# Reading a binding surface on Primosomal protein 1

The surface this binder covers on Primosomal protein 1, from Salmonella enterica, is largely helical. One helix displays small alanines and aromatic rings between acidic glutamates. A second helix lies nearby, followed by a stretch rich in prolines. Facing it is a 91-residue minibinder that combines strands with a helix.

The target sequence: IPCGKFAMYPAWQPDADFQRQAALWGVALREPVTAEELAAFIAYWQAEGKVFHHIQWQQKLARSVQISRSSNGGMPQRDINSVSEPDNHIPPGFRGHHHHHH

The starting binder: DKLIRFYFFIRIKRKGGRYDFYFLFSSPFTVSDPASLRRIIPAKARRAFLKARHLLPLLAADNDDDDDDEITLELIFVTPNGLFRFRFRLQ

Predicted complex (target, then binder):
């Protein structure tokens, strides 16, 4: 784990006792953070490119998971698209383009 | 061919410059030709948009004061060559 502030990176992991730490911050996670939730958090913040200390990253992870689960009825996110493939196009109005990264 | 995973989020820019995001789902995709992403991204965004539509009233209600929160759907995918992000307004 890098010392000081650092940008989010693919191999980042919260501490082994993250769920206990989150509870101390007032974030009671009913279930442990899933691999999918962690990967989504990492991808989002890699795209943002901001830098924070490790404990700040963990506080953000706890908050993000809490909010996402609250919006999704308290359940951890799952890959719900594994059985369906896209077969329609959405209306025009967006384009593929390169955003800032890491 | 490379396996790429798409991640879909609702992103809300709150008053005061804070951001909240809500992870919706992820979807695996095998890329044989990077140009094909331009054809596939709209279909995956449509699915995410439909799901996000059901969640939007709940999310907006928490901060529906005199500020208009900016609410966007974000598609992010990670490749060996980097991260790519697409943003679409949900209004």
């Amino acid at each position: 784990i890098p010392c000081g502030k650092f940008a989010m990176y693919p191999a980042w992991q919260p501490d082994a006792d993250f769920q206990r730490q989150a509870a101390l911050w007032g974030v009671a996670l009913r279930e442990p953070v899933t691999a999918e939730e962690l990967a989504a958090f990492i991808a989002y913040w890699q795209a943002e490119g901001k830098v924070f200390h490790h404990i700040q990253w963990q506080q953000k992870l706890a908050r993000s998971v809490q909010i996402s689960r609250s919006s999704n009825g308290g359940m951890p996110q799952r890959d719900i698209n594994s059985v369906s493939e896209p077969d329609n196009h959405i209306p025009p109005g967006f384009r593929g383009h390169h955003h800032h990264h890491h | 061919d490379k396996l790429i995973r798409f991640y879909f989020f609702i992103r809300i820019k709150r008053k005061g410059g804070r951001y909240d995001f809500y992870f919706l789902f992820s979807s695996p995709f095998t890329v044989s030709d990077p140009a094909s992403l331009r054809r596939i991204i709209p279909a995956k965004a449509r699915r995410a948009f439909l799901k996000a539509r059901h969640l939007l009233p709940l999310l907006a209600a928490d901060n529906d004061d005199d500020d208009d929160d900016e609410i966007t759907l974000e598609l992010i995918f990670v490749t060996p060559n980097g991260l790519f992000r697409f943003r679409f307004r949900l209004q």

All structures and binding effects here are inferred by computation, and none is an experimental observation. Each trial makes one or two replacements in the baseline, meaning the best design so far. Replacements always refer to the binder.

## The second strand and the binder's helix

Trial 1. Should we expect F23L/A45S to boost binding?

Prediction: No, expect a decline. The replacements trade a ring for leucine in the second strand and add a hydroxyl to the helix. Neither the starting binder nor this variant can be placed reliably on the target, so contacts offer no explanation. The starting design remains the baseline.

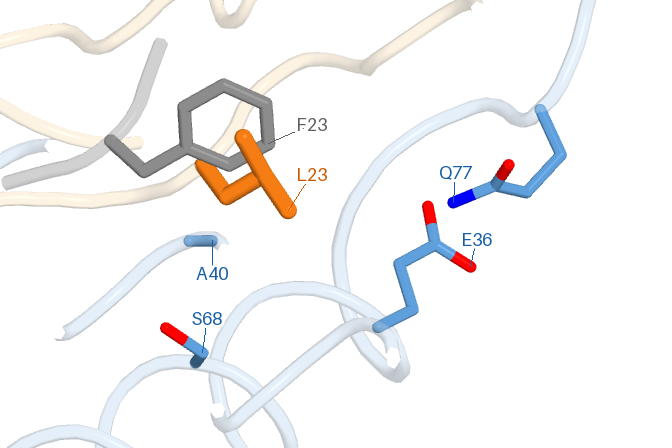
F23L near target E36, A40, S68 and Q77, with the old side chain in gray, the new one in orange and target residues in blue. The close-ups each come from a single predicted structure, whose polar contacts are dashed; the text counts only contacts that most of the models share.

Trial 2. Would the binder bind better or worse after F21L?

Prediction: Better. A credible binding arrangement appears, with L21 of the second strand resting against the target's Y44. Leucine is still hydrophobic but smaller than phenylalanine, and may fit more easily beside that tyrosine. F21L joins the baseline.

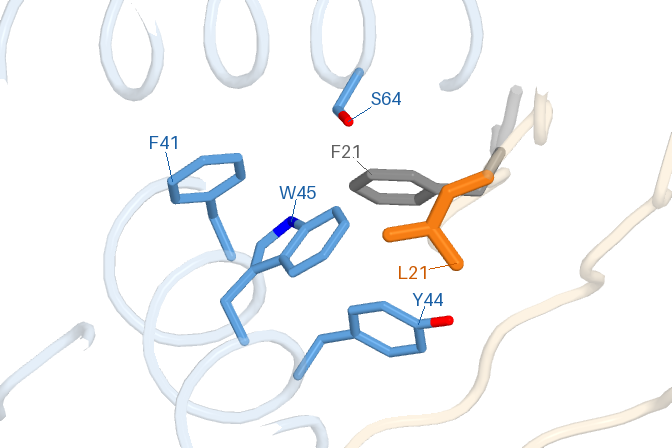
F21L beside target F41, Y44, W45 and S64.

Trial 3. How does F23A/R47K fare against the baseline?

Prediction: It fares worse. The binder's F23 lies against target E36 and A40, and alanine gives up both contacts, keeping only the backbone hydrogen bond to target S68. The binder moves and loses the hydrogen bond from its S26 to E36. In the helix, K47 gains a salt bridge to target E85 that arginine lacked, but this and some new packing elsewhere apparently fail to compensate. The pair is dropped.

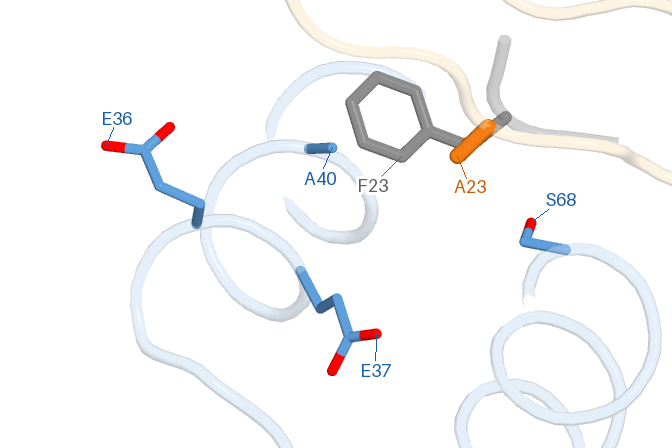
F23A with target E36, E37, A40 and S68.

Trial 4. How is binding affected by F49H/F84L?

Prediction: Positively. The contacts do not explain the gain. In the helix, F49 lies against target P91 and F94, whereas histidine finds no lasting partner. Position 84, in the fourth strand, has none before or after. The binder does settle differently, but neither replacement can be credited alone. Both are carried forward.

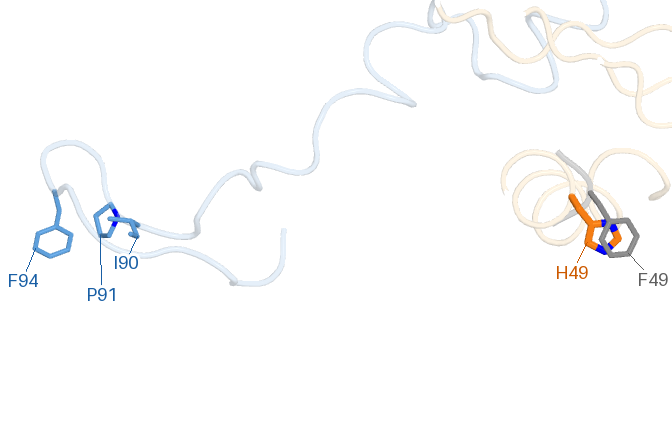
F49H near target I90, P91 and F94.

## Around the target's E48

Trial 5. Is R11H/K44E going to bind the target worse?

Prediction: Yes, much worse. R11, in the first strand, forms a salt bridge with target E48, and histidine is shorter and mostly uncharged. K44E reverses a charge at a helix position with no regular target contact. The variant no longer docks convincingly, and either change could be responsible. The baseline stays.

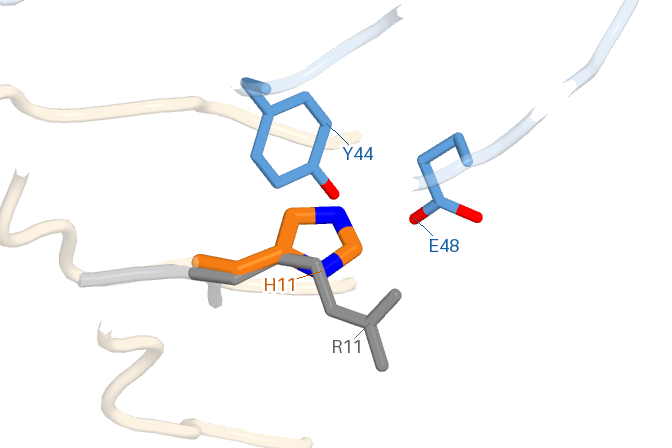
R11H near target Y44 and E48, with the variant overlaid on the earlier design's pose.

Trial 6. Should we expect R11Y/R85Y to strengthen binding?

Prediction: No, expect a steep decline. Both arginines form salt bridges with target E48, and R85, in the fourth strand, also leans on target A47. Tyrosines cannot supply that positive charge, which may be why no reliable placement survives. Both arginines are retained.

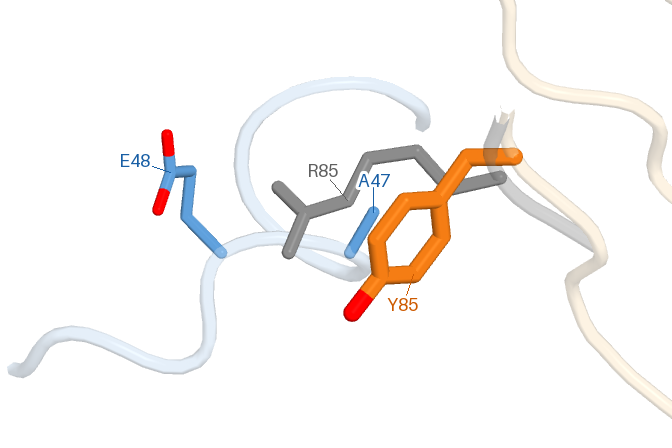
R85Y near target A47 and E48, with the variant overlaid on the earlier design's pose.

## The second strand against the target's helices

Trial 7. Would binding be better or worse after L21I/L24I?

Prediction: Much better. L21 touches target Y44 and makes a backbone hydrogen bond to target S64. In the repositioned binder, I21 lacks that bond but reaches both Y44 and W45. Position 24 stays peripheral, grazing target I80 instead of S71, N72 and Q77.

Isoleucine branches close to the backbone and suits strands, so better strand geometry and wider aromatic contact may both contribute. The binder's R11 loses its salt bridge to E48, so that bridge appears dispensable in this arrangement. The two isoleucines enter the baseline together.

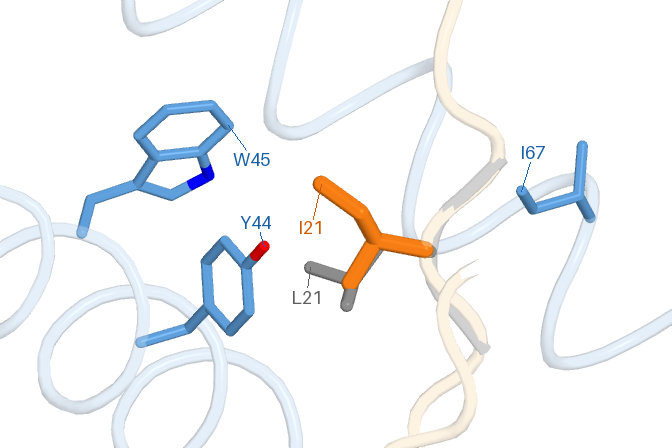
L21I with target Y44, W45 and I67, the old binder overlaid on the new pose.

Trial 8. How does F25L/S26V compare with the baseline?

Prediction: It fares far worse. Position 25 merely changes one glancing contact for another, target N81 for Q77. Valine, however, has no hydroxyl to continue the hydrogen bond from S26 to target E36. The binder's F23 also leaves E36 and meets target S64 and V65. Losing this hold on E36 is a plausible cause, and the return of the R11 salt bridge does not rescue the variant. It is discarded.

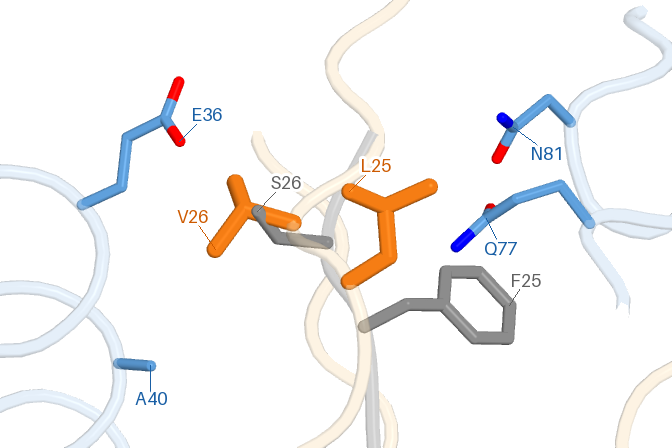
F25L/S26V with target E36, A40, Q77 and N81, the old binder overlaid on the new pose.

## The target's alanine-rich helix and proline-rich stretch

Trial 9. What does F9M/R46S do to binding?

Prediction: It weakens it greatly. F9, in the first strand, covers target A40 and Y44. R46, in the helix, hydrogen-bonds to the backbone of target H89 and lies along F94. Methionine lacks the flat ring and serine the long reach, so two separate footholds may suffer at once. The variant has no dependable placement and is set aside.

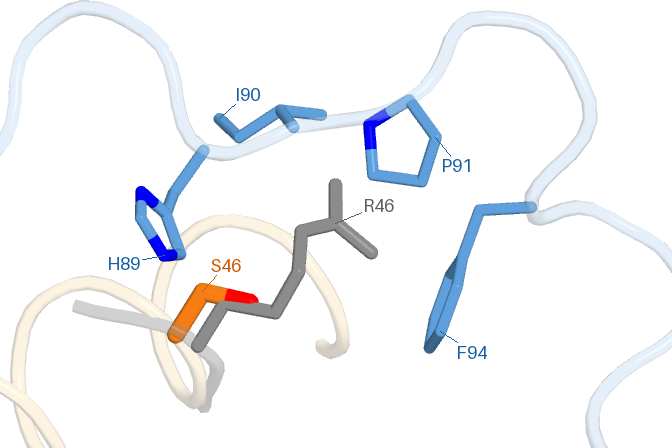
R46S near target H89, I90, P91 and F94, with the variant overlaid on the earlier design's pose.

Trial 10. Will L50F/R85K bind worse than the baseline?

Prediction: Yes, far worse. In the helix, L50 sits against target P86, a contact the bulkier phenylalanine fails to keep. K85 preserves the salt bridge to target E48 but loses arginine's contact with A47. As the binder moves, its Y19 and Y22 gain contacts while its E74 leaves target Y44. Preserving charge is apparently not enough for this pair, and the baseline stands.

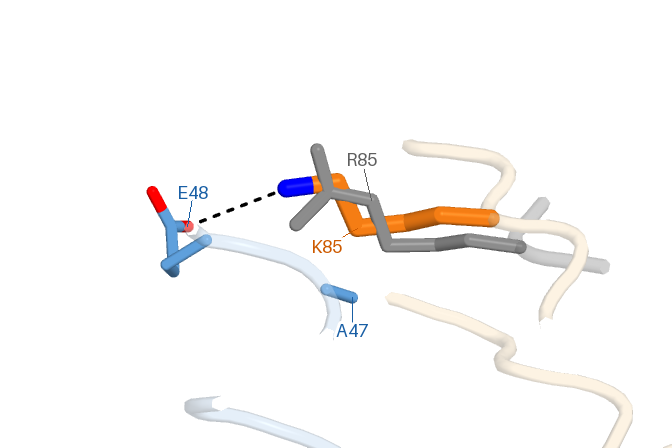
R85K with target A47 and E48.

Trial 11. Should we expect a boost from F23L by itself?

Prediction: No, expect a large decline. Leucine keeps the contact with target A40 and the backbone hydrogen bond to S68, but loses E36, and the binder shifts. Because this is a single replacement, the penalty belongs to position 23. The broad ring probably spans E36 and A40 in a way leucine cannot. F23 stays.

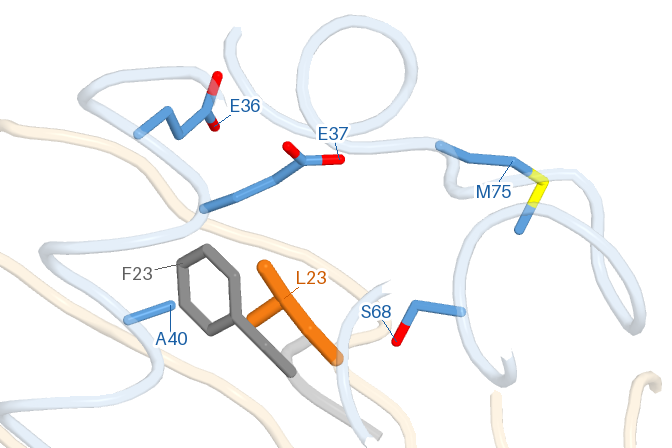
F23L among target E36, E37, A40, S68 and M75.

Trial 12. Is binding better or worse after F9W/H49T?

Prediction: Much worse. The modelled complex loses its well-defined arrangement. Tryptophan may be too large for the spot F9 occupies over target A40 and Y44. H49 has no lasting target contact to lose, but threonine is less comfortable in a helix and could share the blame. Neither is kept.

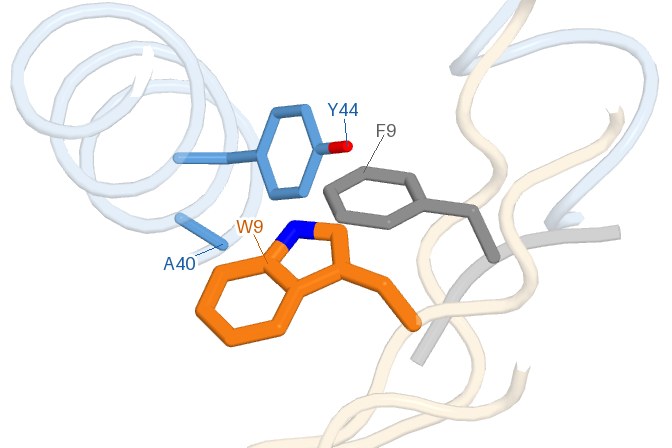
F9W beside target A40 and Y44.

Trial 13. How does I76N/F88L fare against the target?

Prediction: It fares far worse than the baseline. I76, in the third strand, nestles against target A43 and Y44, and asparagine brings a polar amide to that nonpolar patch. F88, in the fourth strand, has no regular target partner. Position 76 is thus the more obvious suspect for the failure to dock reliably, though it is not tested alone. The baseline is unchanged.

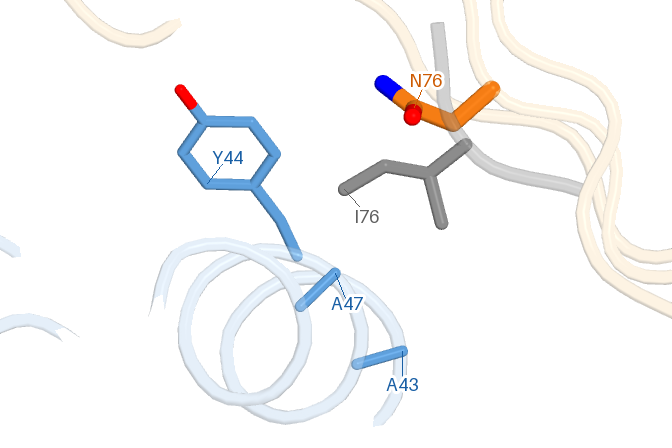
I76N near target A43, Y44 and A47.

Trial 14. How does F23M/L50P affect binding?

Prediction: Negatively, by a wide margin. Like leucine, methionine at 23 holds on to target A40 and the S68 backbone bond but lets go of E36. Proline at 50 loses target P86 and may also distort the binder's helix. The displaced binder gains contacts from Y19 to target W45 and E48, and from R47 to target E85, apparently too little in return. The pair is rejected.

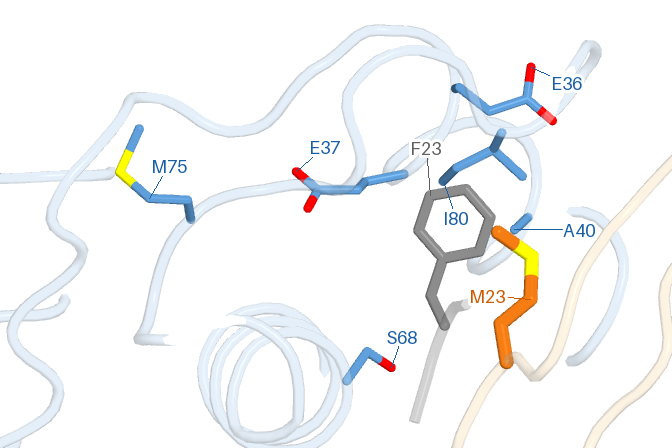
F23M among target E36, E37, A40, S68, M75 and I80.

## The fourth strand, the helix and the target's I67 and I80

Trial 15. Is L59R/L84H going to bind worse?

Prediction: Yes, considerably worse. L59, in the helix, only brushes target S71, and arginine makes no lasting contact. Position 84 has none in either form. The effect looks indirect: the binder shifts, and although its S26 gains a backbone hydrogen bond to target E36, its I21 parts from W45. Both leucines remain.

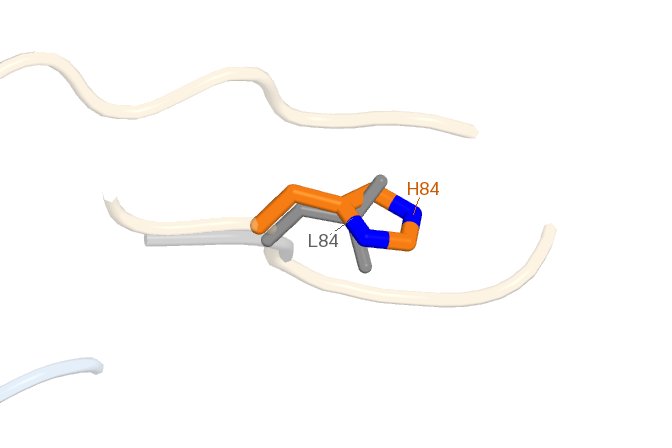
L84H, with the old binder overlaid on the new pose and no target residue close enough to draw.

Trial 16. Should we expect F86Q to improve binding?

Prediction: No, expect a sharp drop. The binder's F86, in the fourth strand, has no persistent target contact, yet glutamine there leaves the docking uncertain. Interface contacts cannot account for this. The ring may support the binder's own fold. F86 is retained.

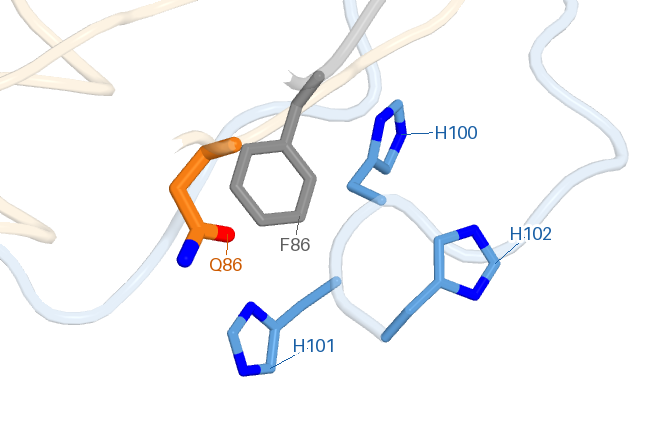
F86Q with target H100, H101 and H102.

Trial 17. Would the binder do better or worse with Y22N/L55A?

Prediction: Far worse. Y22, in the second strand, lies against target I67 and S71, which the smaller asparagine only skims. Alanine in the helix loses the contact between L55 and target I80. The binder rearranges, and both its F23 and S26 leave target E36, although its F25 arrives there. Shrinking two side chains probably removes support for the whole arrangement. The baseline holds.

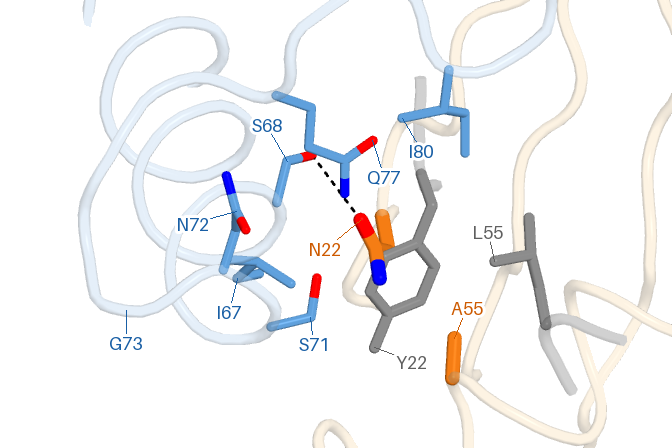
Y22N/L55A with target I67, S68, S71, N72, G73, Q77 and I80.

## What this surface wants

The best design overall comes from trial 7. It differs from the start by F21I/L24I/F49H/F84L, has a confidently modelled interface and is predicted to bind far better.

Its sequence: DKLIRFYFFIRIKRKGGRYDIYFIFSSPFTVSDPASLRRIIPAKARRAHLKARHLLPLLAADNDDDDDDEITLELIFVTPNGLLRFRFRLQ

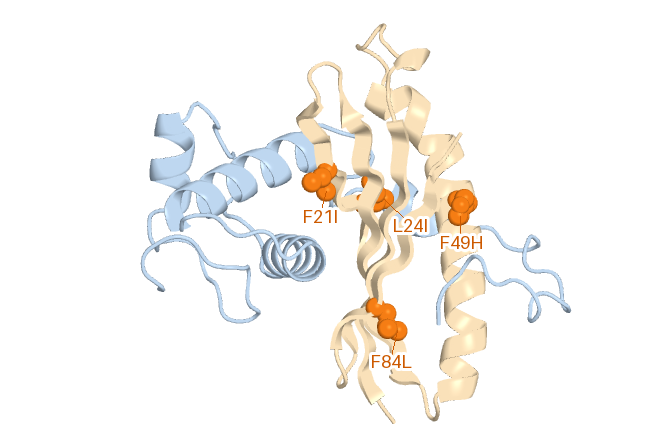
The final complex, with the target in pale blue, the binder in pale orange and side chains that differ from the start as orange spheres.

The predictions favor hydrophobic coverage of the target helix from E36 to W45. Binder Y7 covers A39, A40 and A43, F9 covers A40 and Y44, and I76 meets A43 and Y44. At position 21 they favor a branched aliphatic residue, with isoleucine reaching both Y44 and W45. Phenylalanine at 23 has the most direct support, since every alternative tried fares worse and its backbone bond to S68 does not suffice.

Around that center, the favored design offers target E36 a hydroxyl from S26, E48 positive charges from R85 and R87, and R63 a negative charge from D20. The ring of Y22 covers target I67. From the binder's helix, L55 meets target I80, L50 meets P86, and the long R46 reaches H89 and F94. These preferences are less certain, as they rest on paired replacements or on the modelled structure alone.

The predictions argue against shrinking these side chains, making hydrophobic ones polar, or assuming that a larger ring or an extra salt bridge will help. They also favor keeping F86, which matters to the computed binding despite having no lasting contact with the target.